# Mutating an antibody Fv against a FeoA-like protein

The target is a ferrous iron transporter FeoA-like domain-containing protein from Sutterellaceae.

Target sequence: MSETFTLDKAAIGNELEVVGVHAEGAPEDWEIWLEEIGFTAGEPCVVLQKAALGGDPIAVRIGVSTFALRLVEARCIEVRRRD

Starting Fv (heavy chain H: and light chain L:, each numbered sequentially): VH: DVQLQESGPSLVKPSQTLSLTCSVTGDSVTSHRWSWIRKFPGNRLEYMGFVRSSGSIYYNPSLKSRISITRDTSKNQYYLDLNSVTTEDTATYYCANRGDAYWGQGTLVTVSA VL: DIVLTQSPATLSVTPGNSVSLSCRASQSVGQKLHWYQQKSHESPRLLIKYALLLESGIPSRFSGSGSGTDFTLSINSVETEDFGMYFCQQLEGELRTFGGGTKLEIK

The predicted pose of the binder on its target:
Amino acid sequence: MSETFTLDKAAIGNELEVVGVHAEGAPEDWEIWLEEIGFTAGEPCVVLQKAALGGDPIAVRIGVSTFALRLVEARCIEVRRRD
Amino acid sequence: DVQLQESGPSLVKPSQTLSLTCSVTGDSVTSHRWSWIRKFPGNRLEYMGFVRSSGSIYYNPSLKSRISITRDTSKNQYYLDLNSVTTEDTATYYCANRGDAYWGQGTLVTVSA
Amino acid sequence: DIVLTQSPATLSVTPGNSVSLSCRASQSVGQKLHWYQQKSHESPRLLIKYALLLESGIPSRFSGSGSGTDFTLSINSVETEDFGMYFCQQLEGELRTFGGGTKLEIK
Repeated sequence: MSETFTLDKAAIGNELEVVGVHAEGAPEDWEIWLEEIGFTAGEPCVVLQKAALGGDPIAVRIGVSTFALRLVEARCIEVRRRD
Repeated sequence: DVQLQESGPSLVKPSQTLSLTCSVTGDSVTSHRWSWIRKFPGNRLEYMGFVRSSGSIYYNPSLKSRISITRDTSKNQYYLDLNSVTTEDTATYYCANRGDAYWGQGTLVTVSA
Repeated sequence: DIVLTQSPATLSVTPGNSVSLSCRASQSVGQKLHWYQQKSHESPRLLIKYALLLESGIPSRFSGSGSGTDFTLSINSVETEDFGMYFCQQLEGELRTFGGGTKLEIK
């Protein structure tokens, strides 16, 4: 069983699987938005790059699309390693 | 499936309060963010405000002194009250939900003496 | 307030041709931008979510692109049912704002 963690802590290039989106303490609209762009349980994702200063935002592939997420947004996404 | 329907008077006199109801079927008014949006003559859209699933409310700052949004969970409805209307409040009023993906059919409200 | 400027205000096109509609934001909205179509006497219809994602049931001739401040809605091979108003909406701010619209009309 792979240990779960939040997407803001993922290393570039690690192949991940979405466990869920948890917006406790964050705007409720973020859960809807993140699920709408593809962060639903079982979906593969990978961090492609991080901004040079502070690593924020990050570029994330989810499905066939790439989105930029701030670390505070990525913290809402629980993932696990696929391998 | 979710349906939203606006209801209320089609004519309101200046200085009165415009009161509208959005009736929701197919989902709970406590499940999502529920919005009021209006479209003026000339095709300008204005986001008026919304109630979150938590019950907390956001109002457009330009309307904040005049607007009230409330809900009644037992009737599965939410409401718009706009005080002290003028002819410039003449518009088609829409309710909407789920990230503004589902909209009611709209109700034209004319403010005229 | 985040201001969205749509251009052109009116676009005349012969059916079968392709068009692009522009939406520019006064500050970055990331990819939090929706596109709507509204025909006369109808409610707005969501076409594109979050700049890129085609809403279910929308024909594949519609596509969206852009991020930050500059966004484009493209319609490949315009059909007669596509004529009407098009609006962009940003979702970055708590106050969601709309562009002034582009009218797509038959040439």

All structures and outcomes here come from modelling and have not been checked by experiment.

## Step 1: H:G99->N

Problem: The starting design has no reliable pose. What happens when H:G99, in CDR-H3, becomes asparagine?

Solution: The mutation is predicted to strengthen binding, and this variant becomes the current lead. H:N99 grazes target D29, I32, W33 and E36. Having a side chain here probably helps the loop settle against that helix.

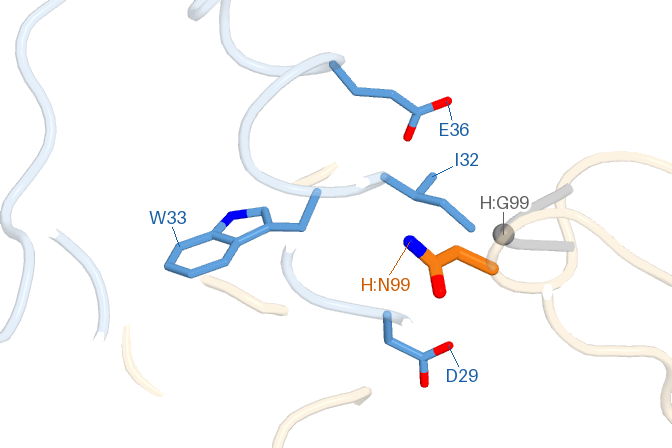
H:G99->N beside target D29, I32, W33 and E36, with old side chains gray, new ones orange and target residues blue in the close-ups. Here and below, any dashes link polar atoms that lie close in one sampled model; the text follows the consensus of the predictions, so the two can differ.

## Step 2: L:E92->D

Problem: L:E92, in CDR-L3, only brushes target R70. What does a shorter acid do?

Solution: Predicted binding is about the same, so the current lead stays. L:D92 forms a salt bridge with R70, without evident gain.

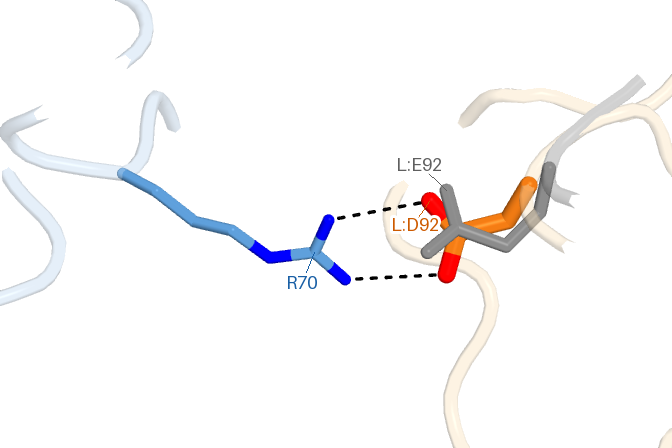
L:E92->D beside target R70.

## Step 3: L:Y50->E

Problem: L:Y50, in CDR-L2, rests against target W33, E36 and I37 and hydrogen-bonds to E36. How does glutamate compare?

Solution: The modelled interaction gets much weaker, and the mutation is dropped. No reliable pose remains. Glutamate likely forfeits the ring's packing while bringing negative charge toward E36.

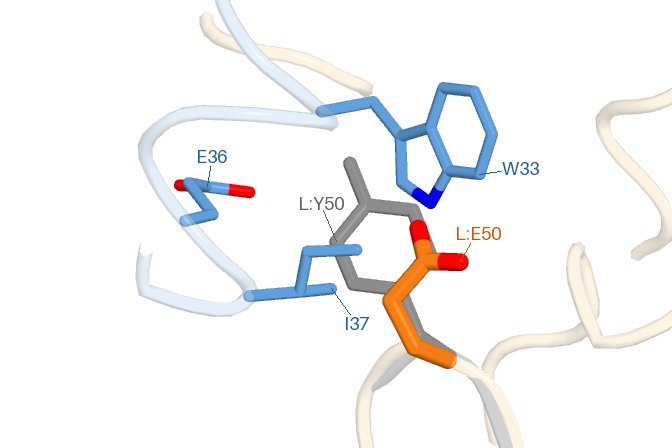
L:Y50->E laid onto the earlier pose, with target W33, E36 and I37.

## Step 4: H:R33->A and H:R52->L

Problem: H:R33, in CDR-H1, forms a salt bridge with target D29, and H:R52, in CDR-H2, leans on target E28. What if both become nonpolar?

Solution: The pair is computed to be highly unfavorable and is discarded. The pose becomes uncertain. Removing positive charge from an acidic patch is a plausible cause, though neither mutation can be blamed individually.

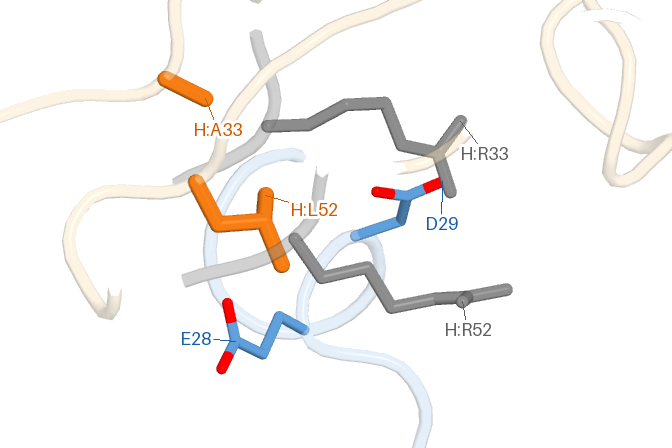
H:R33->A and H:R52->L with target E28 and D29.

## Step 5: H:H32->N

Problem: H:H32, in CDR-H1, lies against target I32. What follows from substituting asparagine?

Solution: Modelled binding hardly changes, and histidine stays. H:N32 makes no lasting target contact, suggesting that this packing contributes little.

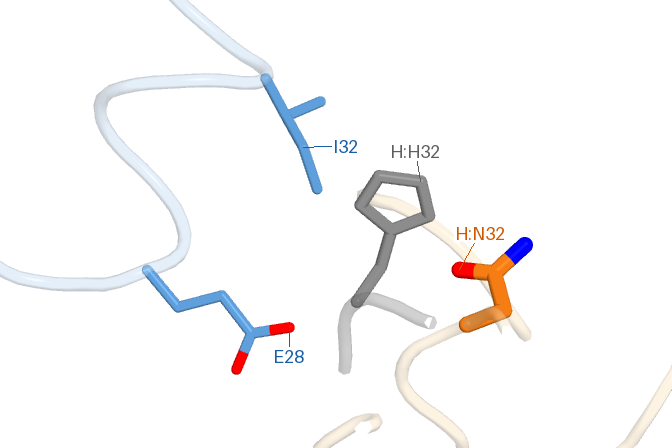
H:H32->N near target E28 and I32.

## Step 6: H:N99->I

Problem: H:N99 lightly touches target D29, I32, W33 and E36. How does isoleucine fare?

Solution: The change is computed to be neutral, so asparagine remains. H:I99 packs against E36, while H:H32 loses its contact with I32. The position apparently accepts polar or nonpolar side chains.

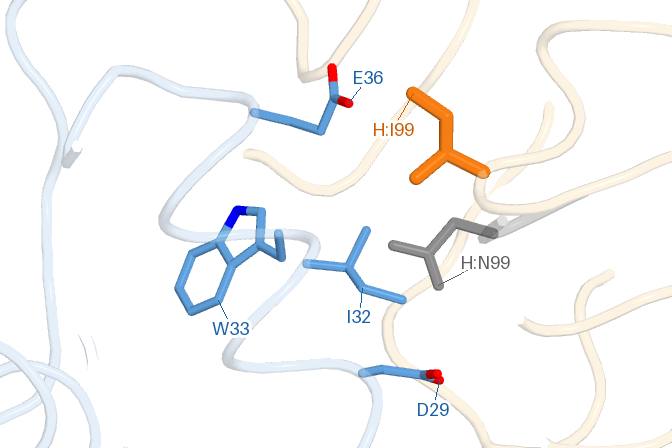
H:N99->I with target D29, I32, W33 and E36.

## Step 7: H:I57->T and H:A101->S

Problem: Neither H:I57, in CDR-H2, nor H:A101, in CDR-H3, consistently touches the target. What do two small hydroxyl-bearing residues do?

Solution: The modelled interaction gets stronger, and both mutations enter the current lead. H:T57 still makes no steady contact, H:S101 grazes target E36, and H:N99 gains a hydrogen bond to the backbone of target D29. CDR-H3 may sit better, but the two contributions cannot be separated.

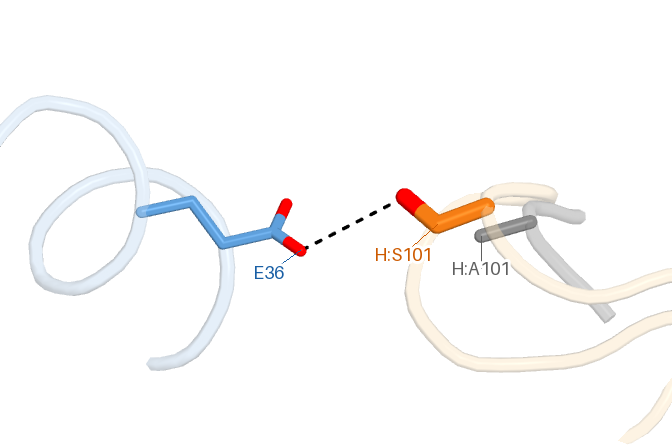
H:A101->S beside target E36.

## Step 8: H:R98->P

Problem: H:R98, in CDR-H3, skims target I32 and E36. What is the effect of proline?

Solution: Predicted binding holds level, and the current lead is unchanged. H:P98 brushes only I32, so the arginine's charge seems to matter little here.

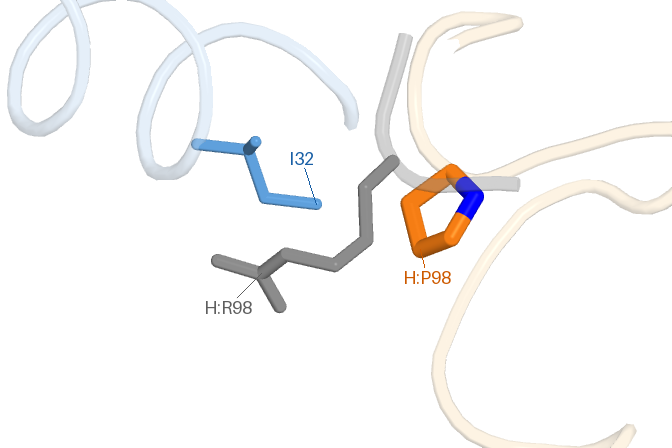
H:R98->P beside target I32.

## Step 9: H:S53->D and H:S101->T

Problem: H:S53, in CDR-H2, hydrogen-bonds with target E28, including through backbone, while H:S101 grazes target E36. How do aspartate and threonine compare?

Solution: Together they are predicted to weaken binding, so both serines stay. H:D53 lies against E28 without the hydrogen bonds, H:T101 still grazes E36, and H:N99 loses packing against target I32. Repulsion between H:D53 and E28 is a likely cause, though it is not tested alone.

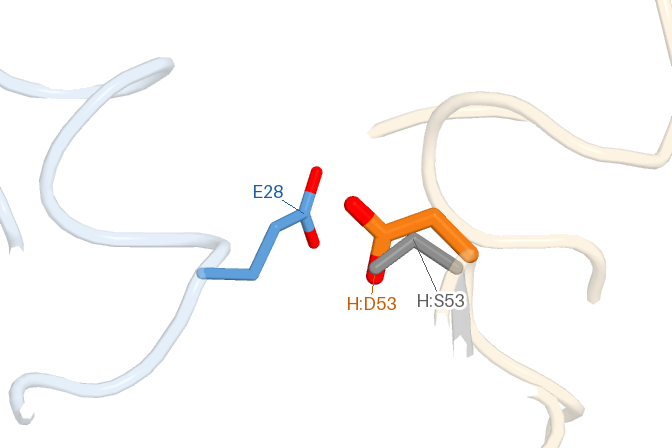
H:S53->D beside target E28.

## Step 10: H:R33->K

Problem: H:R33 packs and forms a salt bridge with target D29, and makes a backbone hydrogen bond with target E28. What does lysine do in its place?

Solution: The swap is computed to be unfavorable, and arginine is retained. H:K33 keeps the D29 contacts but loses the E28 bond. H:S53 also loses its backbone bond with E28, and H:N99 its D29 bond and I32 packing. Arginine's broad guanidinium group seems to organize a network that charge alone cannot.

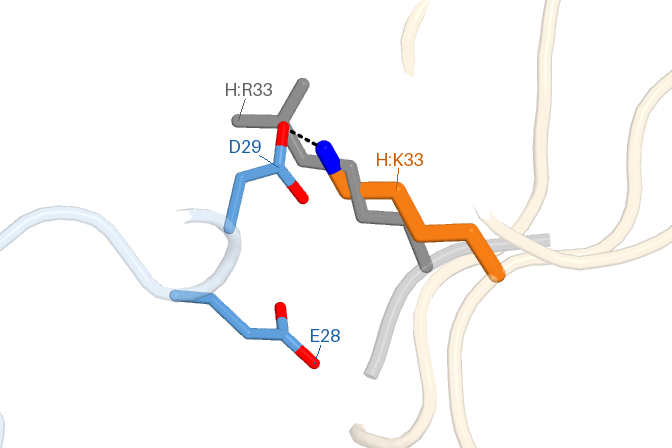
H:R33->K with target E28 and D29.

## Step 11: H:R33->S and L:Y50->F

Problem: H:R33 engages target E28 and D29, while L:Y50 contacts target W33, E36 and I37. What happens with serine and phenylalanine?

Solution: The modelled interaction gets far weaker, and neither is kept. There is no dependable pose. Losing the arginine's salt bridge, the tyrosine's hydroxyl or both could be responsible.

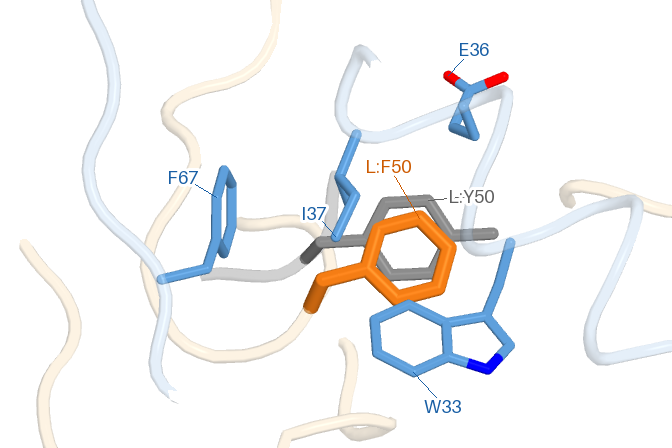
L:Y50->F with target W33, E36, I37 and F67.

## Step 12: L:Y50->R

Problem: L:Y50 hydrogen-bonds to target E36 and packs against it, W33 and I37. How does a positive side chain fare?

Solution: Arginine is predicted to weaken binding greatly, so tyrosine stays. Again no pose is reliable. With both charges faring poorly, the site probably needs the ring's fit against W33 and I37.

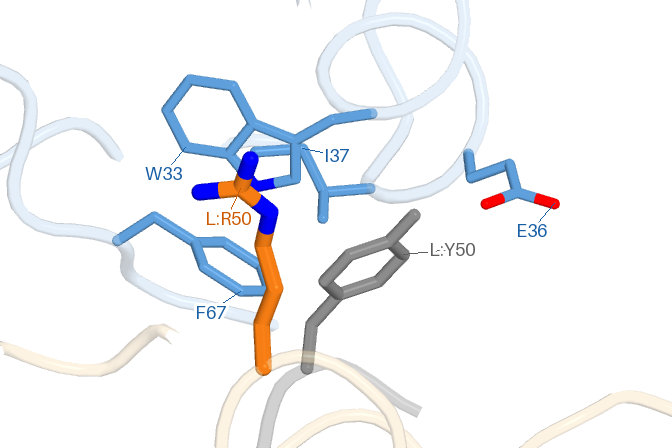
L:Y50->R laid onto the earlier pose, with target W33, E36, I37 and F67.

## Step 13: L:G30->L

Problem: L:G30, in CDR-L1, has no steady target contact. What does leucine do?

Solution: The mutation is computed to be favorable and joins the current lead. L:L30 packs against target A68 and R70, and L:Q31 gains a hydrogen bond to the backbone of target T66, although H:N99 loses its I32 packing. Leucine likely covers unused surface and steadies the loop along the target strand.

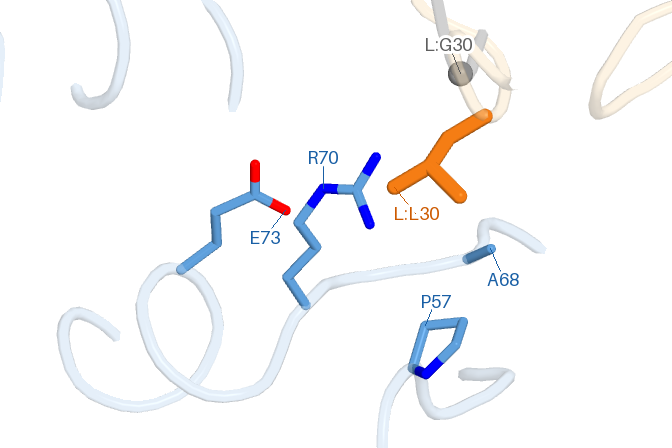
L:G30->L with target P57, A68, R70 and E73.

## Step 14: L:L30->D

Problem: L:L30 nestles against target A68 and R70. What changes with aspartate?

Solution: The modelled interaction gets much weaker, and leucine stays. L:D30 forms a salt bridge with R70, and L:E92 no longer sits near the like charge of target E73. However, the leucine's packing disappears, along with the H:N99 bond to target D29 and the L:K49 salt bridge to target E36. Nonpolar coverage appears more valuable here than an ion pair.

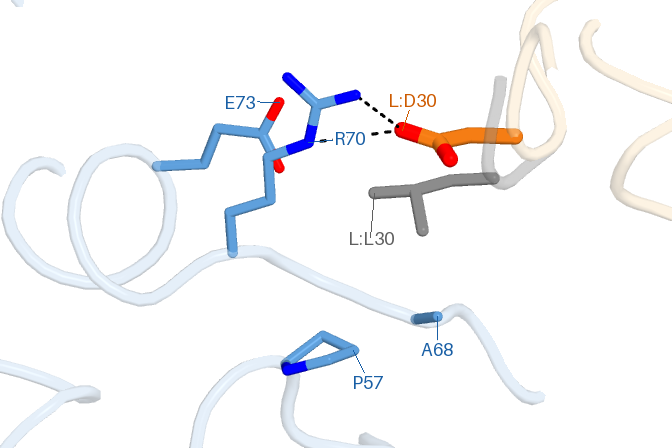
L:L30->D with target P57, A68, R70 and E73.

## Step 15: L:Y50->L and L:E92->T

Problem: L:Y50 contacts target W33, E36 and I37, and L:E92 now forms a salt bridge with target R70 while lying near E73. What do leucine and threonine do together?

Solution: They are computed to be strongly unfavorable and are set aside. No trustworthy pose emerges. Loss of the ring would fit the earlier results, but loss of the salt bridge may also contribute.

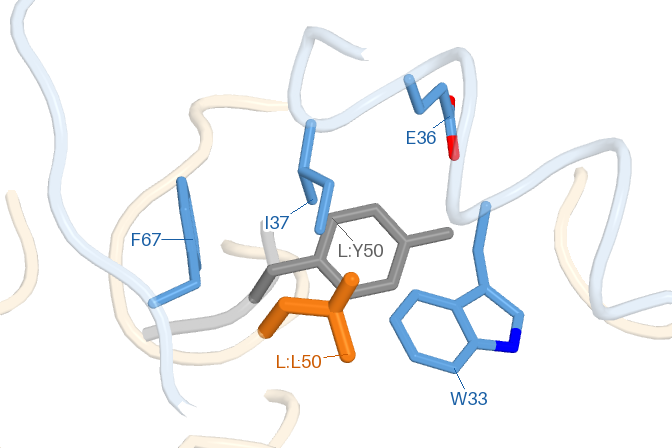
L:Y50->L with target W33, E36, I37 and F67.

## Step 16: L:E92->D

Problem: L:E92 pairs with target R70, close to the like-charged E73. How does aspartate fare in the current lead?

Solution: This time it is predicted to strengthen binding and is carried forward. L:D92 keeps both the salt bridge and the proximity to E73, so the contacts do not explain the gain. The contrast with step 2 suggests a dependence on the intervening mutations.

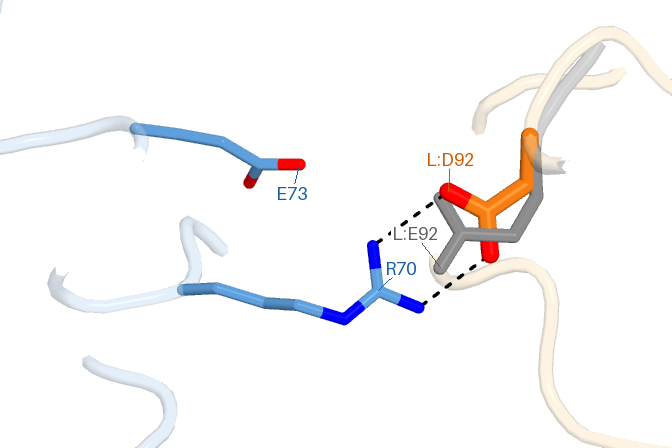
L:E92->D with target R70 and E73.

## Step 17: L:L54->R

Problem: L:L54, in CDR-L2, makes no lasting target contact. What does arginine do?

Solution: Predicted binding is essentially unchanged, and leucine remains. L:R54 makes no steady contact either, probably because it lies too far away.

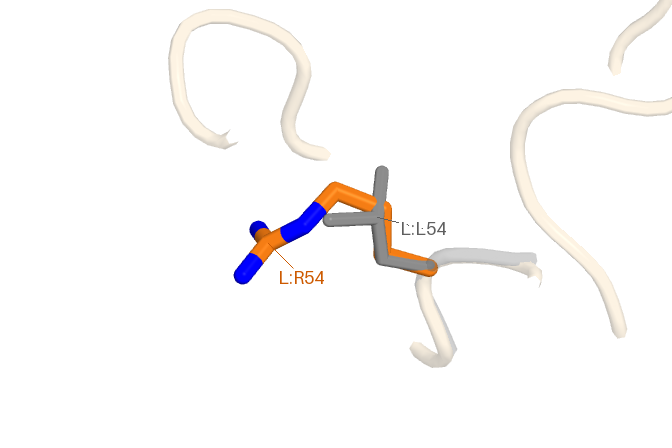
L:L54->R, with no target residue close enough to draw.

## The final design and what the target wants

The best design carries H:I57->T, H:G99->N, H:A101->S, L:G30->L and L:E92->D. It has a confidently modelled interface and is predicted to bind far more strongly than the start.

Final sequence: VH: DVQLQESGPSLVKPSQTLSLTCSVTGDSVTSHRWSWIRKFPGNRLEYMGFVRSSGSTYYNPSLKSRISITRDTSKNQYYLDLNSVTTEDTATYYCANRNDSYWGQGTLVTVSA VL: DIVLTQSPATLSVTPGNSVSLSCRASQSVLQKLHWYQQKSHESPRLLIKYALLLESGIPSRFSGSGSGTDFTLSINSVETEDFGMYFCQQLDGELRTFGGGTKLEIK

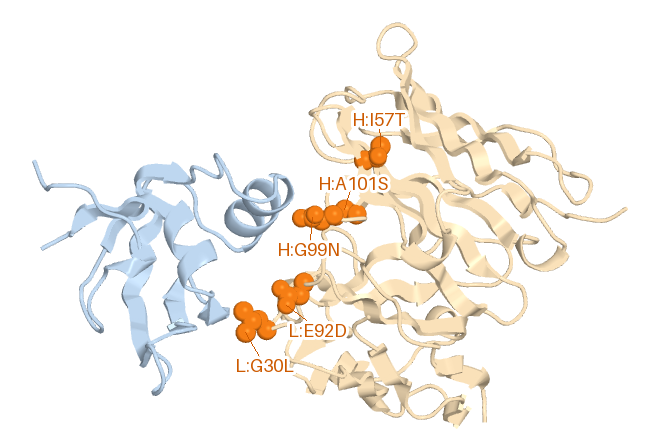
The whole final complex, with the target pale blue, the binder pale orange and side chains that differ from the start as orange spheres.

At target E28 and D29, the predictions favor positive charge and hydrogen bonding: arginine specifically at H:33, supported by H:S53, H:N99 and L:R96. At target W33, E36 and I37, they favor tyrosine at L:50, with L:K49 pairing with E36. Along the target's T66 to R70 stretch, they favor nonpolar packing from L:L30 and a short acid at L:92 facing R70. L:Q31 bonds to this strand's backbone, L:L52 and L:L53 cover F67, and L:K32 pairs with target E73, though these roles are not tested by mutation.

The predictions argue against either charge at L:50, lysine at H:33, aspartate at L:30 and, less certainly, an acid at H:53. H:32, H:98 and L:54 tolerate the substitutions tried. An added salt bridge does not guarantee stronger modelled binding, especially when it costs packing.